Fitting a minibinder to an HTH cro/C1-type domain

The binder covered a patch of short helices and loops on an HTH cro/C1-type domain-containing protein from Desulfuromonadales. Positively charged side chains flanked a center of mixed polar and nonpolar groups, facing helices 2 and 3 of the 91-residue binder.

Target sequence: MTLGKRIRQVRGNRKISAFIEGYGICPNTLMNYEADRRRPDAAFLMRLCEREGVEPNWLLGFKDAGDESVTYKRHVLEMVAAETARRATFQVGPKMGKLLTLAYERAVMTNAGRRQVEEIVRDLLEFLDGCESEELERPESLDDPLSQIAC

Starting binder: SGLIRRMINTLIEILEEALADPNATVAEIKKRINKALLKYFDEAEDRGLTEAEDFLEIMEIMQDLQEAMDAGEDVEAAIERAIRRLRRLLQ

The predicted pose of the binder on its target:
Amino acid sequence: MTLGKRIRQVRGNRKISAFIEGYGICPNTLMNYEADRRRPDAAFLMRLCEREGVEPNWLLGFKDAGDESVTYKRHVLEMVAAETARRATFQVGPKMGKLLTLAYERAVMTNAGRRQVEEIVRDLLEFLDGCESEELERPESLDDPLSQIAC
Amino acid sequence: SGLIRRMINTLIEILEEALADPNATVAEIKKRINKALLKYFDEAEDRGLTEAEDFLEIMEIMQDLQEAMDAGEDVEAAIERAIRRLRRLLQ
Repeated sequence: MTLGKRIRQVRGNRKISAFIEGYGICPNTLMNYEADRRRPDAAFLMRLCEREGVEPNWLLGFKDAGDESVTYKRHVLEMVAAETARRATFQVGPKMGKLLTLAYERAVMTNAGRRQVEEIVRDLLEFLDGCESEELERPESLDDPLSQIAC
Repeated sequence: SGLIRRMINTLIEILEEALADPNATVAEIKKRINKALLKYFDEAEDRGLTEAEDFLEIMEIMQDLQEAMDAGEDVEAAIERAIRRLRRLLQ
């Protein structure tokens, strides 16, 4: 898979007009990057990795095809964040950030649909509460892996 | 396609207006081009046209123009070249 196709995969289902904001390049330049007609400079690639959370070695093709799942999945993050907000009674700070990251990574790794995301978030929240109170509840089994977003 | 032809005609119009305007700056010309490109890109992508040969040639023409303007080359000559290439695609 080429660098341009990896960049296109990172953009995913987003429109060019919405994606390009904040990257400081012209729209024809992005299209030429995605089509492998121009080589992106390091500044663009660094911004892409930083803003999108993409691992640089995957982007540059140094990892094998088994690592291609490191692409950011916006809809998965939105589901995880919404479910966390719905269930969390509160607290904020680094623990919440770590929870969101762990839930997102697990959901992407397992191709989780909405049901599985709810279970993942529930289990992680109960684990964190269990660490404070010494009681743990059993996580529920996954129902259905859903919807991979192909790009 | 009709979308590709409309995009070409819009770009030619912008470039011809730039040649006719003695006060046009490179920055202003680039801004107008970018606005026009963004208008067409989302629809072209929705219709599966962004991998078509004529679409990609337009992107190459506009990239060559952008690079010439950024390099400080004769901007008027670069615009005229781009218009010629775009008109060739309409035929």

All complex structures and effects on binding were computed, not measured. Each round modified the parent sequence, meaning the best design up to that point.

1. L38R/M59R/E60R was predicted to diminish binding. On binder helix 2, Leu38 had rested on the target's Ser17 and Pro27. On helix 3, Met59 had touched the target's Asn28, Met31 and Asn32, while Glu60 formed salt bridges to its Arg37 and Arg38. The variant had no reliable docking position, perhaps because three added arginines repelled an already positive surface. The parent sequence stayed.

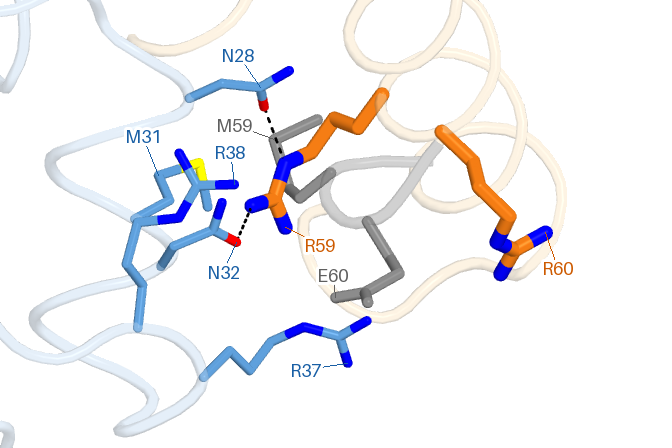
M59R/E60R near target Asn28, Met31, Asn32, Arg37 and Arg38, with old side chains gray, new ones orange and target residues blue. The close-ups each come from a single predicted structure, whose polar contacts are dashed; some don't hold up in repeat predictions, and the text doesn't count them.

2. N34D/L38K/Q63Y was also predicted to diminish binding and was dropped. Binder Asn34, on helix 2, had lain against target Cys26 and Pro27, and Gln63, on helix 3, had hydrogen-bonded to target Asn28, Thr29 and Asn32. No convincing complex emerged. Tyrosine may have disrupted that network, or either new charge may have suited Pro27 poorly.

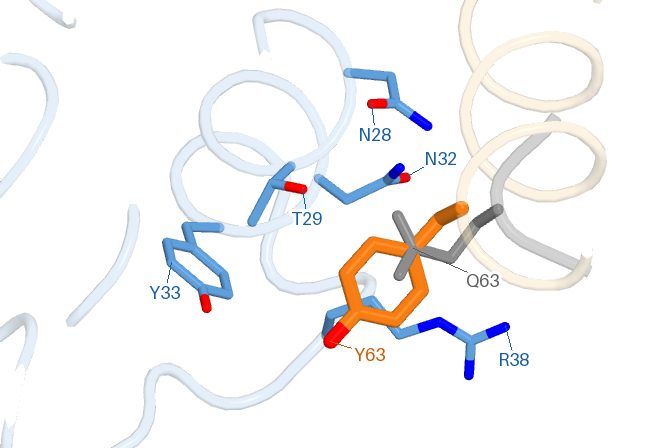
Q63Y with target Asn28, Thr29, Asn32, Tyr33 and Arg38.

3. L56I, on helix 3, was predicted to boost binding and entered the parent sequence. Both side chains leaned on target Arg37, whose hydrocarbon stem can accommodate nonpolar neighbors. Binder Met59 lost a backbone hydrogen bond with target Asn32, so the contacts did not explain the gain.

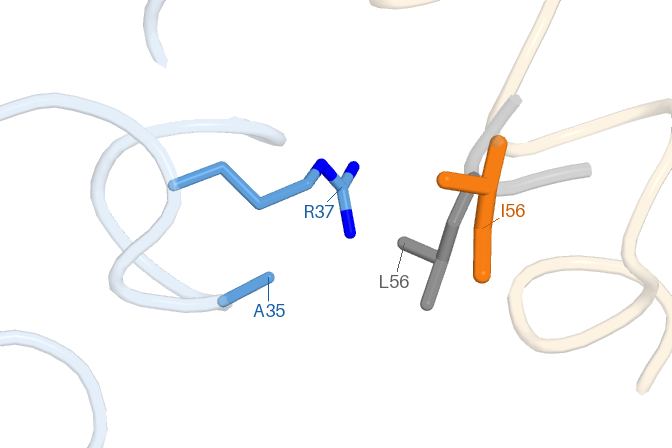
L56I beside target Ala35 and Arg37.

4. A further predicted boost came from M59N, on helix 3, which was kept. Asparagine still touched target Asn28, but neither it nor the binder's loop residue Thr50 now contacted target Met31. A smaller, polar side chain may have fitted better beside the target's asparagines.

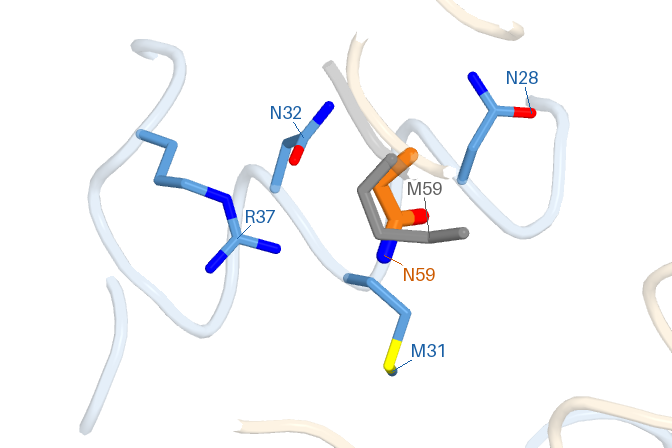
M59N among target Asn28, Met31, Asn32 and Arg37.

5. D46Q, on helix 2, left predicted binding about the same. Aspartate had formed a salt bridge with target Lys15, whereas glutamine found no lasting partner. That pair apparently contributed little, as is common for solvent-exposed charges. The parent sequence retained Asp46.

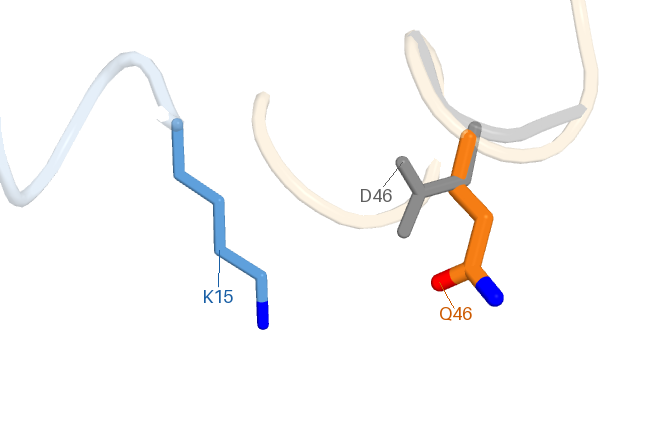
D46Q near target Lys15.

6. With E60Q, on helix 3, predicted binding was essentially unchanged. Glutamate's salt bridge to target Arg38 gave way to a glancing contact, suggesting that this position did not need a negative charge. The replacement was not adopted.

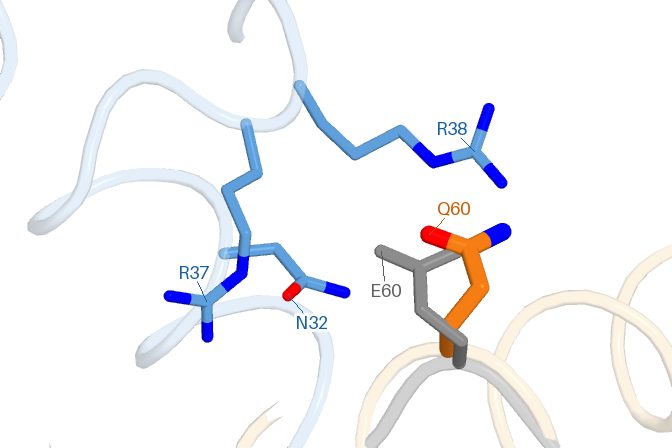
E60Q near target Asn32, Arg37 and Arg38.

7. I33V/L38I/E60L was predicted to boost binding, and all three replacements were carried forward. Binder position 33, on helix 2, had no persistent target contact either way. Ile38 met target Ile20 and Pro27, where leucine had touched Ile16, Ser17 and Pro27. Leu60 gave up the salt bridge to target Arg38 and lay along Arg37, and binder Asn59 gained a backbone hydrogen bond with target Asn32. Better nonpolar packing was a plausible cause, though no replacement could be credited alone.

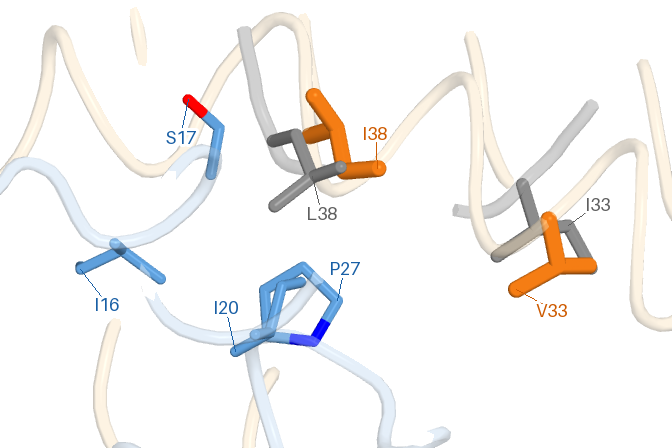
L38I/I33V with target Ile16, Ser17, Ile20 and Pro27.

8. N59Y was predicted to diminish binding sharply and was discarded. Binder Asn59 had nestled against target Asn28 and Asn32, but with tyrosine the complex could not be modelled confidently. The rigid ring probably needed more room than this site offered.

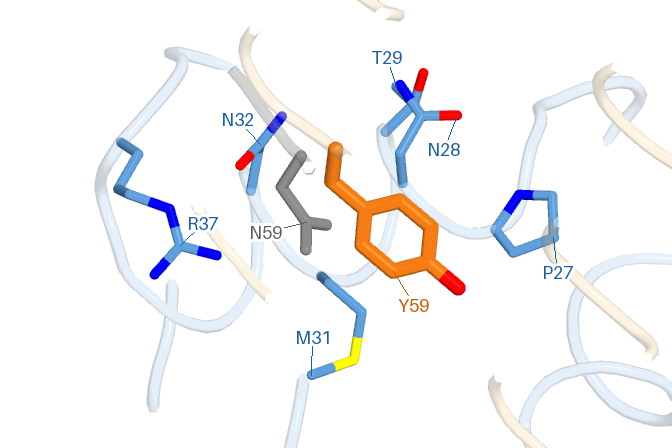
N59Y laid onto the earlier design's pose, near target Asn28, Met31, Asn32 and Arg37.

9. N59F, too, was predicted to diminish binding greatly, so Asn59 remained. Again no dependable complex preserved the contacts with target Asn28 and Asn32. Phenylalanine lacks tyrosine's hydroxyl, which pointed to the ring as the shared problem; flexible methionine had been accommodated here.

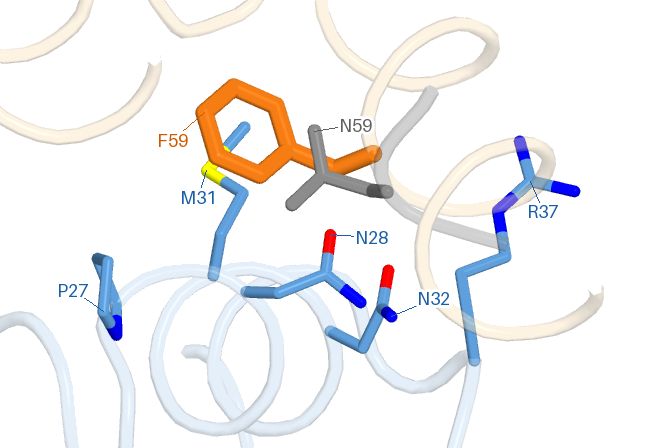
N59F among target Pro27, Asn28, Met31, Asn32 and Arg37.

10. For E45D/D64E/E67N, binding was predicted to diminish steeply, and the parent sequence stood. Binder Glu45, on helix 2, had bridged target Arg8 and Arg11, while Asp64 and Glu67, on helix 3, paired with target Arg38. The variant's placement was uncertain. Aspartate may have been too short to reach both arginines, and Asn67 removed a complementary charge.

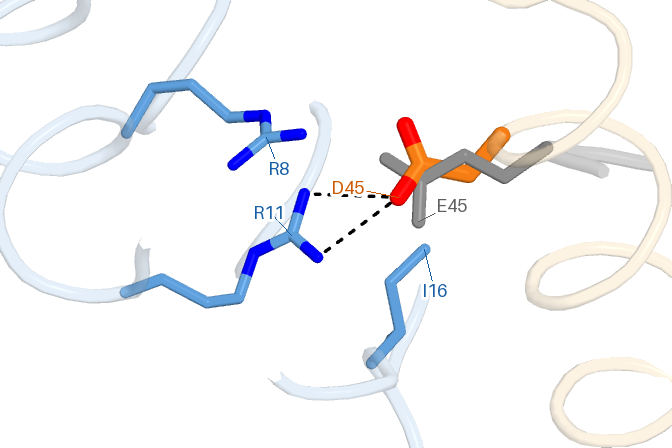
E45D with target Arg8, Arg11 and Ile16.

11. N34R/L37M/D64E was predicted to boost binding and became the parent sequence. Like asparagine before it, binder Arg34 touched target Cys26, but it added a hydrogen bond to the backbone of Ile25. Also on helix 2, Met37 spread across target Cys26, Pro27 and Asn28, where leucine had by then touched only Pro27. Glu64 merely grazed target Arg38, losing aspartate's salt bridge. The longer helix 2 side chains may have outweighed that loss, although their effects were not separated. Evidently D64E could be tolerated, making it a less likely culprit in round 10.

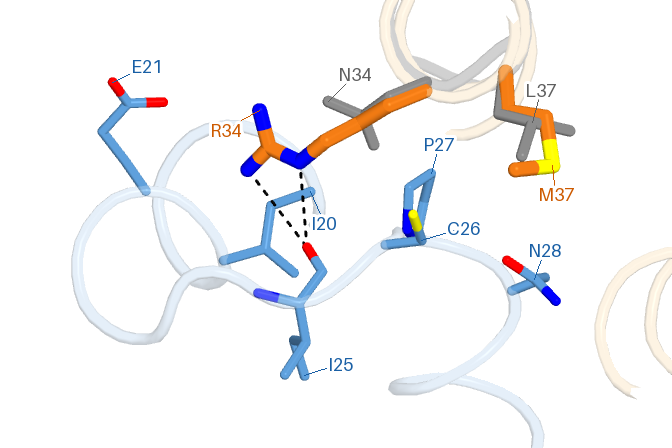
N34R/L37M near target Ile20, Glu21, Ile25, Cys26, Pro27 and Asn28.

12. Q66L, on helix 3, was predicted to diminish binding substantially and was rejected. Glutamine had hydrogen-bonded to target Thr29; leucine touched Cys26 instead. Binder Thr50 regained contact with target Met31, and Gln63 a hydrogen bond to target Asn28, yet these apparently could not make up for the missing amide.

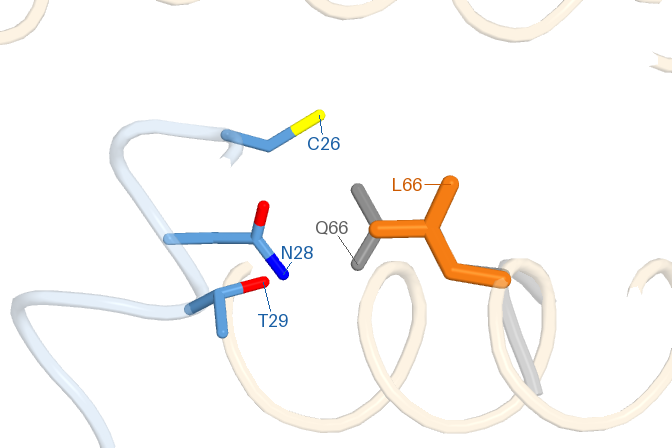
Q66L beside target Cys26, Asn28 and Thr29.

13. Predicted binding diminished heavily with D42Q/E45D/E64W, which was set aside. Binder Asp42, on helix 2, had hydrogen-bonded to the backbone of target Ile16 and Ser17 and to the Ser17 side chain. No trustworthy arrangement was found. Losing this compact carboxylate, shortening Glu45 opposite target Arg8 and Arg11, or placing tryptophan near target Arg38 could each have contributed.

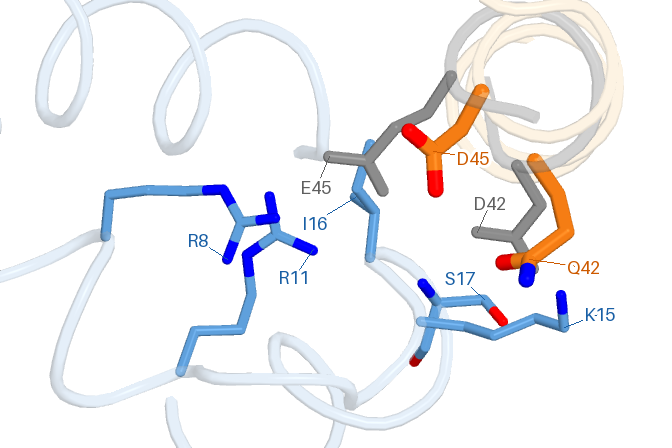
D42Q/E45D laid onto the earlier design's pose, near target Arg8, Arg11, Lys15, Ile16 and Ser17.

14. D42W alone was predicted to diminish binding severely, and Asp42 stayed. The model gave no credible complex. A bulky indole cannot accept hydrogen bonds as a carboxylate does, so it probably both crowded target Ile16 and Ser17 and left their polar groups unpartnered.

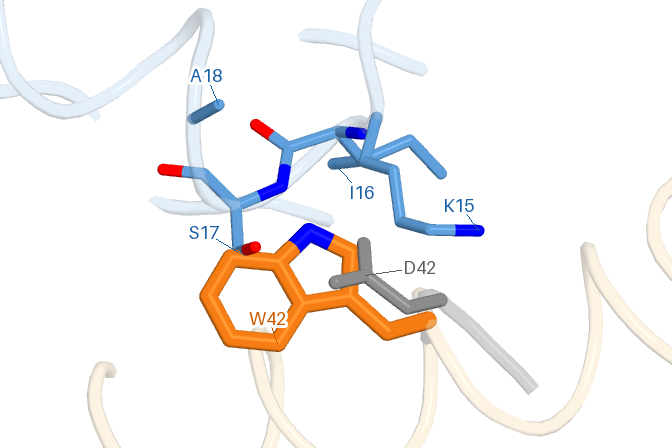
D42W laid onto the earlier design's pose, near target Lys15, Ile16, Ser17 and Ala18.

15. I38R/I56K/L60Q was predicted to diminish binding drastically and was not kept. Binder Ile38 had covered target Ile20 and Pro27, and Ile56 and Leu60 had lain against target Arg37. The docking became unreliable, plausibly because three nonpolar contacts turned polar and lysine faced a like charge.

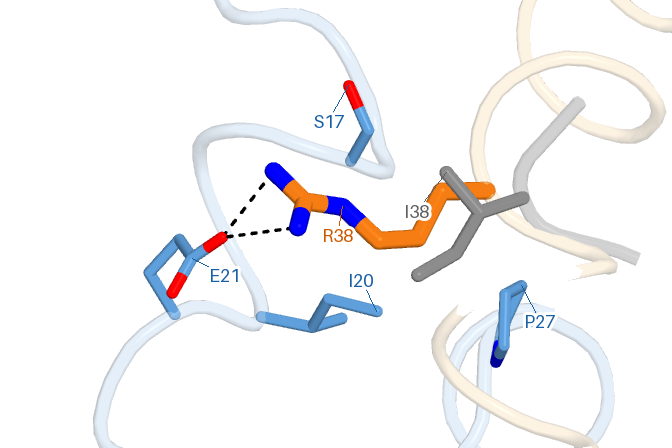
I38R with target Ser17, Ile20, Glu21 and Pro27.

The best design came from round 11. It combined I33V/N34R/L37M/L38I/L56I/M59N/E60L/D64E, had a confidently modelled interface and was predicted to bind far better than the start.

Final binder: SGLIRRMINTLIEILEEALADPNATVAEIKKRVRKAMIKYFDEAEDRGLTEAEDFIEINLIMQELQEAMDAGEDVEAAIERAIRRLRRLLQ

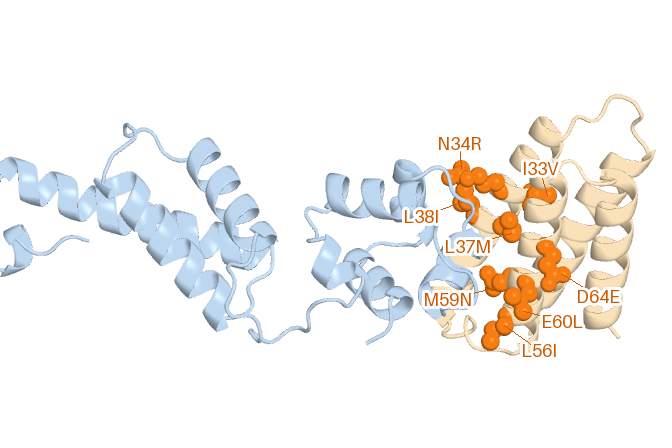
The final complex, with the target pale blue, the binder pale orange and side chains differing from the start as orange spheres.

On helix 2, the predictions favored nonpolar Met37, Ile38 and Phe41 around target Pro27, with binder Arg34 reaching the target backbone. They favored a short carboxylate at binder position 42 for target Ile16 and Ser17 and, less certainly, a longer one at 45 for target Arg8 and Arg11.

On helix 3, they favored the amides Asn59, Gln63 and Gln66 facing target Asn28, Thr29 and Asn32, and aliphatic Ile56 and Leu60 against target Arg37. Binder Glu67 kept its salt bridge to target Arg38, whereas those from binder positions 46, 60 and 64 appeared dispensable.

The predictions argued against aromatic rings at binder position 59, tryptophan at 42 and leucine at 66. Positive charge at binder position 38 and aspartate at 45 also looked unfavorable, though both were tried only alongside other replacements.